Side-chain edits in a minibinder against a Nudix hydrolase domain-containing protein

The target was a Nudix hydrolase domain-containing protein from Alphaproteobacteria.

Target sequence: MAKDKDRLRPEPDREPKTQYAALPWRRTGEAVEVMLITSRETRRWVIPKGWPIKKLKPDASAAQEAFEEAGVTGRTRGKAIGLYHYDKRLRSGRTQHVRVFVYGLEVAEVRDEWPEMAERERRWTSPAEAAELVDEKELKKLLAAFQP

Starting binder sequence: MLSREEQIRRAVSVAYRMIYRRRRELGERRPGPLTPEQRALLAALRAGDFAEAAERVERVFAEQ

Predicted structure:
Amino acid sequence: MAKDKDRLRPEPDREPKTQYAALPWRRTGEAVEVMLITSRETRRWVIPKGWPIKKLKPDASAAQEAFEEAGVTGRTRGKAIGLYHYDKRLRSGRTQHVRVFVYGLEVAEVRDEWPEMAERERRWTSPAEAAELVDEKELKKLLAAFQP
Amino acid sequence: MLSREEQIRRAVSVAYRMIYRRRRELGERRPGPLTPEQRALLAALRAGDFAEAAERVERVFAEQ
């Protein structure tokens, strides 16, 4: 175990790589809905996310990914609503442990055309159903407890 | 086999991705207004005028 850890983690005390995600949400009458999208390769349900964007604060980076991946724009706040972890398979075949900080995004506009529209499905759903659809345990908990 | 509508949708998506990839390379931090040339390219694609779009792609992405 310790030897496997050292071989698989060249820097065992270093933090995981960080991404920023947006949780798009809207109020429909009394209900709150959140938006999920499909991942490109595995077609799993996820929320929009990506690596930090140069010169952008974390919530602005998350908002940019929401526009590019899900075609939504709106208002974020500077405080993350939570975080989750996942393992990302790199092109090299190696696995990168990733920590994702999540920002709520109150959707003001859903665009009919957006950069990744040919590669992504998107779906409005309840927070409870969203929690069932995603894979990551921490993300399930975050979605199930979501209140704007 | 892709329908005409799906061909157009895919082409518009590719154009948007190329535009935003270039904006990121130039350090732009938000979706800003499109240039007239970019809008003309997208309009041609929406109309399914791929010959016109092909000519505009050269101008839009060759300028530097």
């Amino acid at each position: 175990m310790a030897k496997d850890k050292d071989r698989l983690r060249p820097e065992p005390d270093r933090e995981p790589k960080t991404q920023y995600a947006a949780l798009p949400w809207r109020r429909t009458g009394e209900a709150v809905e959140v938006m999920l999208i499909t991942s490109r390769e595995t077609r799993r349900w996820v929320i929009p996310k990506g690596w930090p964007i140069k010169k952008l604060k974390p919530d602005a980076s998350a908002a940019q990914e929401a526009f590019e991946e899900a075609g939504v724009t709106g208002r974020t706040r500077g405080k993350a609503i939570g975080l989750y972890h996942y393992d990302k398979r790199l092109r090299s075949g190696r696995t990168q442990h990733v920590r994702v900080f999540v920002y709520g995004l109150e959707v003001a506009e859903v665009r009919d055309e957006w950069p990744e529209m040919a590669e992504r499905e998107r779906r409005w759903t309840s927070p409870a159903e969203a929690a069932e659809l995603v894979d990551e345990k921490e993300l399930k908990k975050l979605l199930a407890a979501f209140q704007p | 086999m892709l329908s005409r509508e799906e061909q157009i949708r895919r082409a518009v998506s590719v154009a948007y991705r190329m535009i935003y990839r270039r904006r990121r390379e130039l350090g732009e931090r938000r979706p800003g207004p499109l240039t007239p040339e970019q809008r003309a390219l997208l309009a041609a694609l929406r109309a399914g005028d791929f010959a016109e779009a092909a000519e505009r792609v050269e101008r839009v992405f060759a300028e530097q």

All structures were predicted, and every judgment of binding was computed from them rather than measured.

The first mutant, Arg17Met, altered a residue in the binder's first helix that lay against target Pro115, formed a salt bridge with target Glu119 and sat near the like charge of target Arg40. In this variant, the predicted interaction was greatly weakened. No reliable binding arrangement emerged, suggesting that uncharged methionine was a poor substitute at this polar site. The starting design remained the baseline.

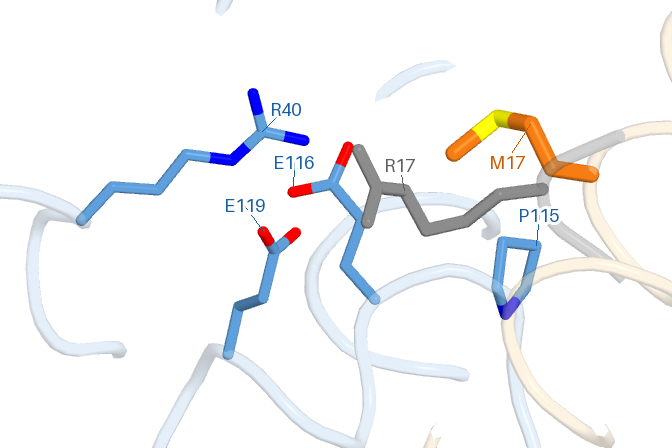
Arg17Met near target Arg40, Pro115 and Glu119, with the old side chain gray, the new one orange and target residues blue. In every panel, a dashed line is a polar contact in that particular model; the description keeps to bonds found in a majority of the models.

Val12Asp/Ser13Gln changed two first-helix residues that touched target Met117. The valine also met target Glu113, and the serine hydrogen-bonded to the target backbone at Pro115. This mutant was predicted to perform far worse than the baseline and could not be placed with confidence. Charge repulsion from aspartate or crowding by glutamine might have been responsible.

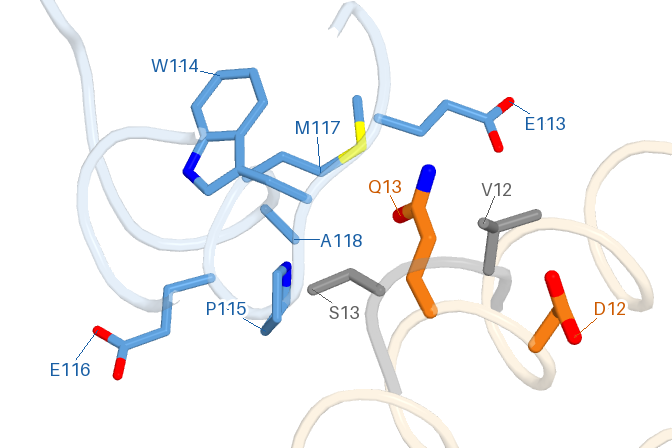
Val12Asp/Ser13Gln beside target Glu113, Pro115 and Met117.

Arg29Gly/Ala40Glu replaced a binder loop arginine resting on target Leu56 and a second-helix alanine with no persistent target contact. With these edits, tighter binding was predicted. The backbone of binder Gly29 hydrogen-bonded to target Gln64, while the new glutamate found no steady partner. Glycine's flexibility may have helped the loop settle, although neither edit was tested alone. Both were carried forward.

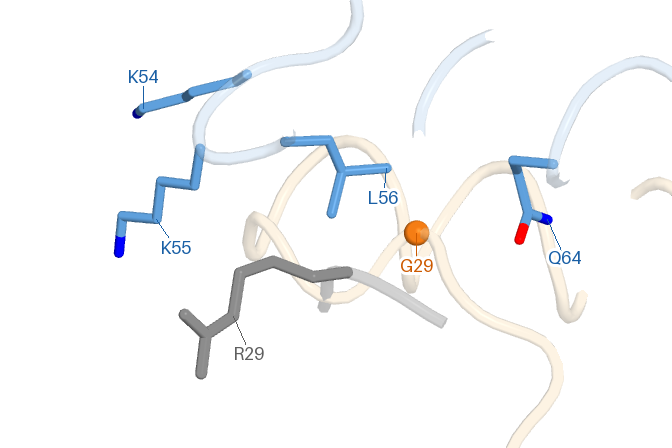
Arg29Gly with target Lys54, Lys55, Leu56 and Gln64.

Val14Ala shortened a first-helix side chain that made no lasting contact with the target. The computed interaction was strengthened, and this mutant became the baseline. Alanine made no lasting contact either, and the salt bridge from binder Arg17 to target Glu119 disappeared, so the contacts did not explain the gain.

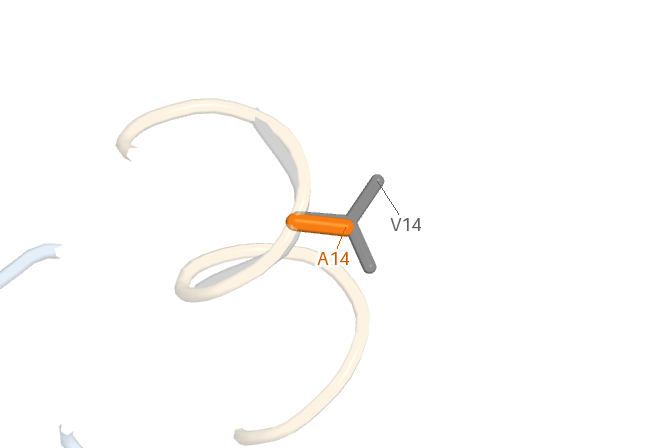
Val14Ala, with no target residue near enough to be drawn.

Tyr20Ile/Gly29Ile replaced a first-helix tyrosine lying against target Phe67 and Pro115, along with the loop glycine, which by now only grazed target Leu56 and Gln64. In the prediction, this mutant fared worse than the baseline. Binder Ile20 touched target Phe67 and Glu68 but not Pro115, and binder Ile29 leaned on target Leu56. Binder Tyr16 reached target Phe67 but lost its hydrogen bond to target Glu113, and the backbone of binder Arg30 lost one to target Gln64. Either removing the ring or stiffening the loop could have caused the decline.

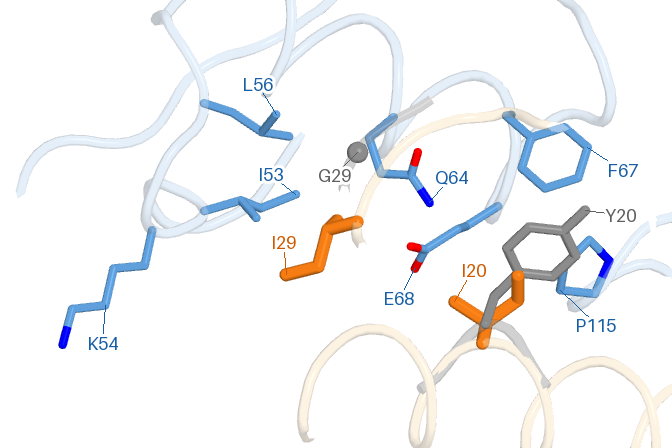
Tyr20Ile/Gly29Ile among target Leu56, Gln64, Phe67, Glu68 and Pro115.

Arg17Val/Tyr20Gln changed two first-helix residues that both contacted target Pro115, the tyrosine also meeting target Phe67. Introducing the pair gave much looser predicted binding, with no dependable placement on the target. Cover over the proline was probably lost, and valine is also a poor helix former, but the two edits' effects could not be separated.

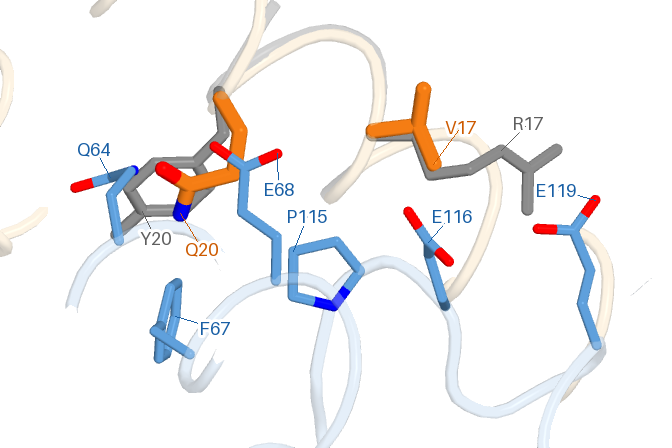
Arg17Val/Tyr20Gln superimposed on the baseline's pose, near target Phe67, Pro115 and Glu119.

Ser13Asp/Arg24Glu put two acids into the first helix. The serine had bonded to the backbone of target Pro115, while the arginine had touched target Ile53 and formed salt bridges with target Glu65 and Glu68. The modelled interaction was severely weakened, and no convincing complex formed. Negative charge probably suited this glutamate-rich surface poorly, though either edit might have dominated.

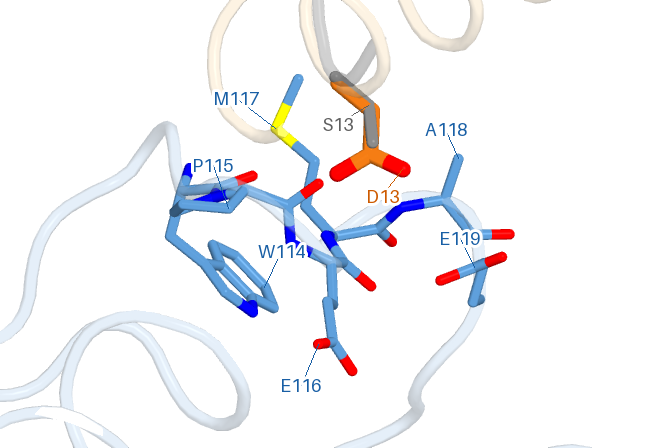
Ser13Asp laid onto the baseline's pose, beside target Pro115, Glu116 and Met117.

Tyr16Glu replaced a first-helix ring that lay against target Glu113, Trp114 and Pro115 and hydrogen-bonded to the first of these. The mutant's computed performance fell far below the baseline's. Binder Glu16 still touched target Pro115 and formed a salt bridge with target Arg111, but sat close to the like charge of target Glu113. Binder Arg9 and Ser13 gained contacts, while target Met117 lost its hydrogen bond with binder Arg9 and its packing with binder Val12. The new salt bridge apparently could not repay the loss of the ring.

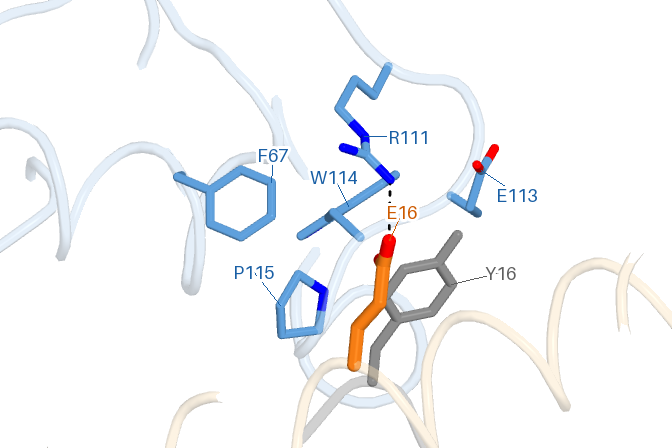
Tyr16Glu with target Arg111, Glu113, Trp114 and Pro115.

Arg24Phe exchanged the first-helix arginine that met target Ile53, Glu65 and Glu68 for an aromatic residue. With this edit, far looser binding was predicted, and the binder's position became uncertain. A nonpolar ring might suit the isoleucine, but it presumably left both glutamates without a charged partner.

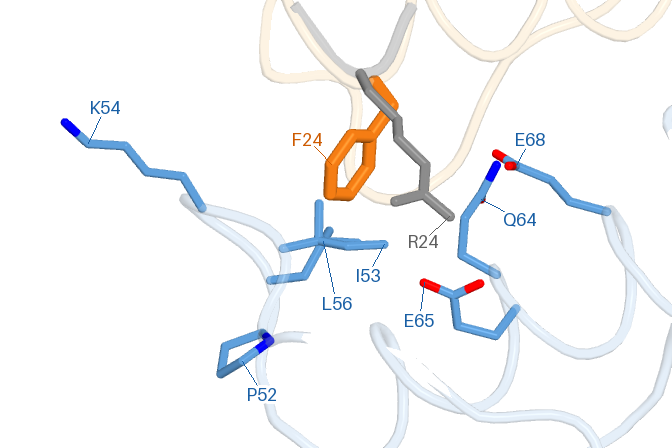
Arg24Phe overlaid on the baseline's pose, near target Ile53, Glu65 and Glu68.

Leu26Gln altered a residue late in the first helix that only brushed target Lys55. The predicted interaction was essentially preserved. Glutamine brushed the same lysine, suggesting a peripheral position with little preference between these side chains. The edit was not carried forward.

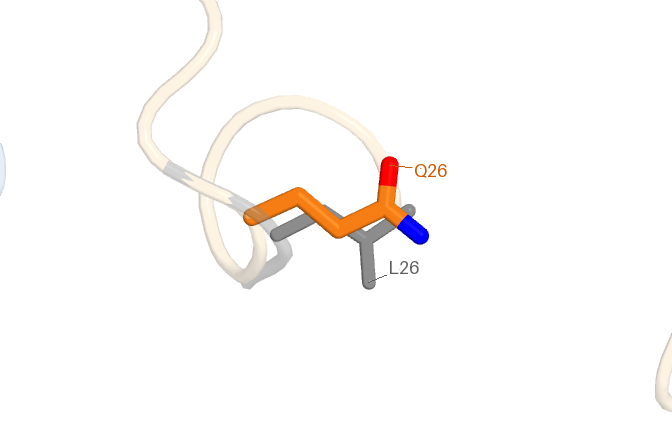
Leu26Gln, with no target residue within drawing distance.

Tyr16Arg placed a positive charge where the first-helix tyrosine had met target Glu113, Trp114 and Pro115. This mutant was computed to do far worse than the baseline, and no trustworthy arrangement was found. Although arginine could in principle pair with the glutamate, the site seemed to depend more on tyrosine's shape and hydroxyl group.

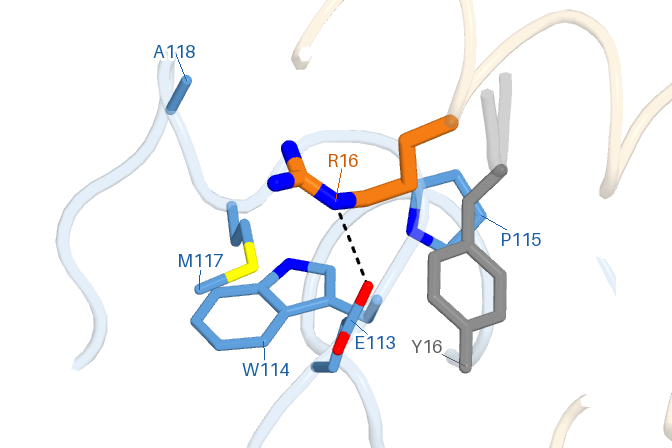
Tyr16Arg beside target Glu113, Trp114 and Pro115.

Arg17Ala trimmed the first-helix arginine that still rested on target Pro115. Introducing it loosened the modelled binding. Alanine scarcely reached the proline, so arginine's long side chain probably supplied useful packing even without its salt bridge. Length alone seemed insufficient, given methionine's poor showing in the starting design.

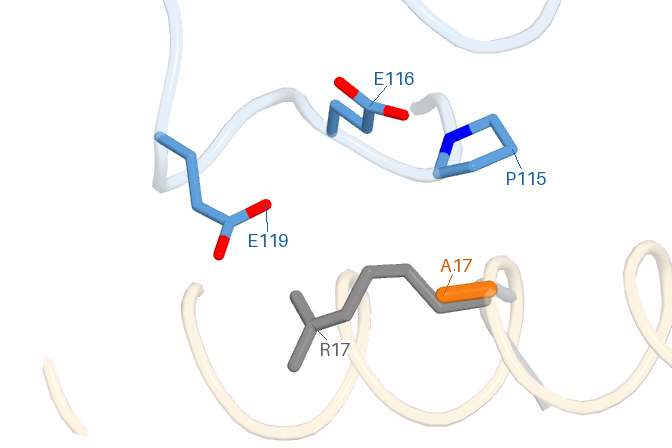
Arg17Ala with target Pro115, Glu116 and Glu119.

Arg24Tyr put a hydroxyl-bearing ring in place of the binder arginine that touched target Ile53 and paired with target Glu65 and Glu68. The predicted interaction was sharply weakened, leaving the binder without a credible placement. As with phenylalanine, the likely cause was the loss of positive charge, for which a hydroxyl group apparently could not compensate.

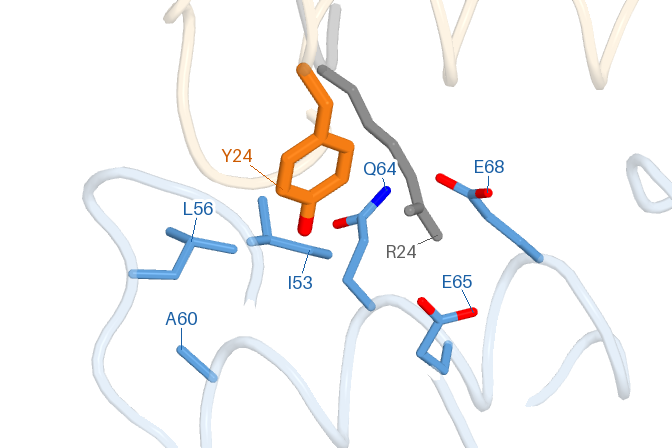
Arg24Tyr laid onto the baseline's pose, near target Ile53, Glu65 and Glu68.

Arg30Phe changed a binder loop residue whose backbone hydrogen-bonded to target Gln64. This mutant was predicted to perform better than the baseline. The ring settled against target Ala63, Gln64 and Phe67, and binder Pro31 gained contact with target Arg111. Covering this partly nonpolar helix face was probably worth more than the hydrogen bond it replaced. The edit joined the baseline.

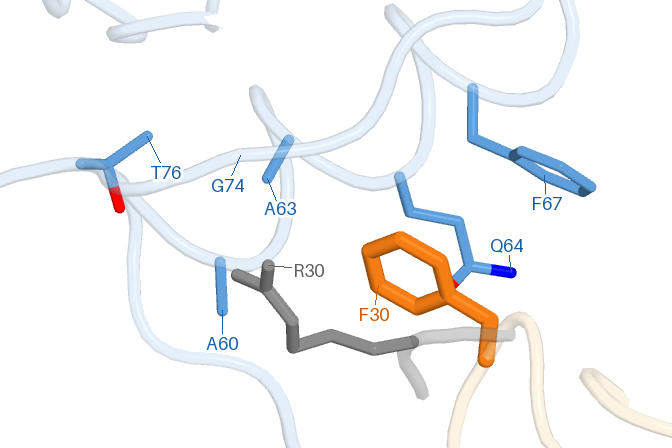
Arg30Phe with target Ala63, Gln64 and Phe67.

Tyr16Asn substituted a small amide for the first-helix tyrosine, which lay against target Glu113 and Pro115 and hydrogen-bonded to the glutamate. With this edit, the computed binding became much looser. The binder shifted, and its Asn16 touched only target Pro115. Binder Arg17 now met target Glu65 and Glu68, and binder Arg9 reached target Ala118, but binder Arg9 and Val12 both lost hold of target Met117. Asparagine was probably too short to anchor the helix as the ring had.

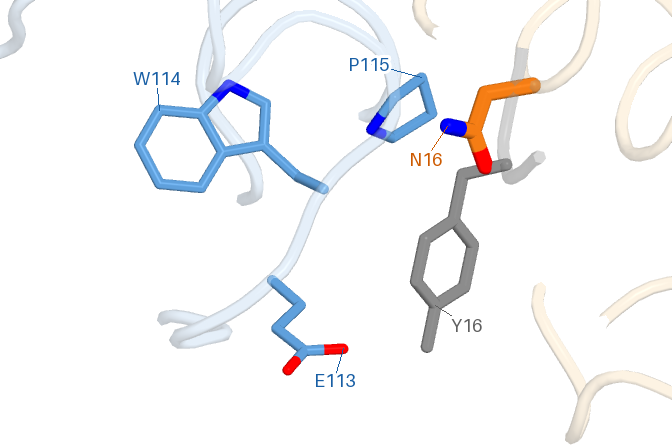
Tyr16Asn beside target Glu113, Trp114 and Pro115.

Phe30Gln exchanged the binder loop ring resting on target Ala63, Gln64 and Phe67 for a polar side chain. In this mutant, the modelled interaction was weakened. The backbone hydrogen bond to target Gln64 returned, but the packing was lost, again suggesting that this patch favored a nonpolar ring. The baseline kept its phenylalanine.

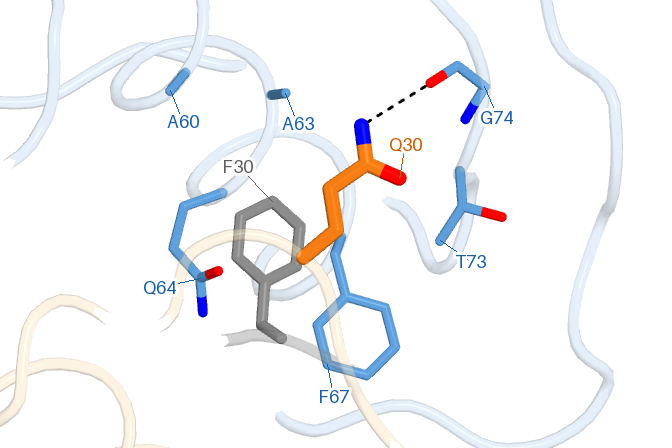
Phe30Gln with target Ala63, Gln64 and Phe67.

The best design overall was Val14Ala/Arg29Gly/Arg30Phe/Ala40Glu, which was predicted to bind far better than the starting design, with a confidently modelled interface.

Final binder sequence: MLSREEQIRRAVSAAYRMIYRRRRELGEGFPGPLTPEQRELLAALRAGDFAEAAERVERVFAEQ

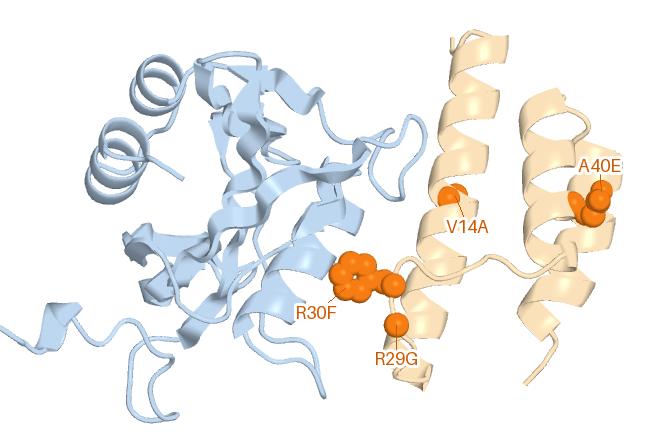
The whole final complex, with the target pale blue, the binder pale orange and the side chains that differ from the start as orange spheres.

The predictions favored a binder whose first helix lay along the target loop around Pro115. Binder Arg9, Val12 and Ser13 covered target Met117, with the arginine and serine hydrogen-bonding to the loop backbone. Binder position 16 did best with tyrosine, which both covered target Pro115 and bonded to target Glu113, and position 17 with a long, positive arginine. Binder Tyr20 spanned target Phe67 and Pro115, although it was never edited alone. Binder position 24 called for arginine opposite target Glu65 and Glu68, and position 30 for a nonpolar ring against target Ala63, Gln64 and Phe67. Binder Pro31, on target Phe67, Thr73 and Arg111, and binder Arg46, paired with target Glu113, completed the interface but were never varied. The predictions argued against replacing binder Tyr16 with charged or small polar residues, removing the positive charge at 17 or 24, or making 30 polar, and, less certainly, against acids at 12 and 13.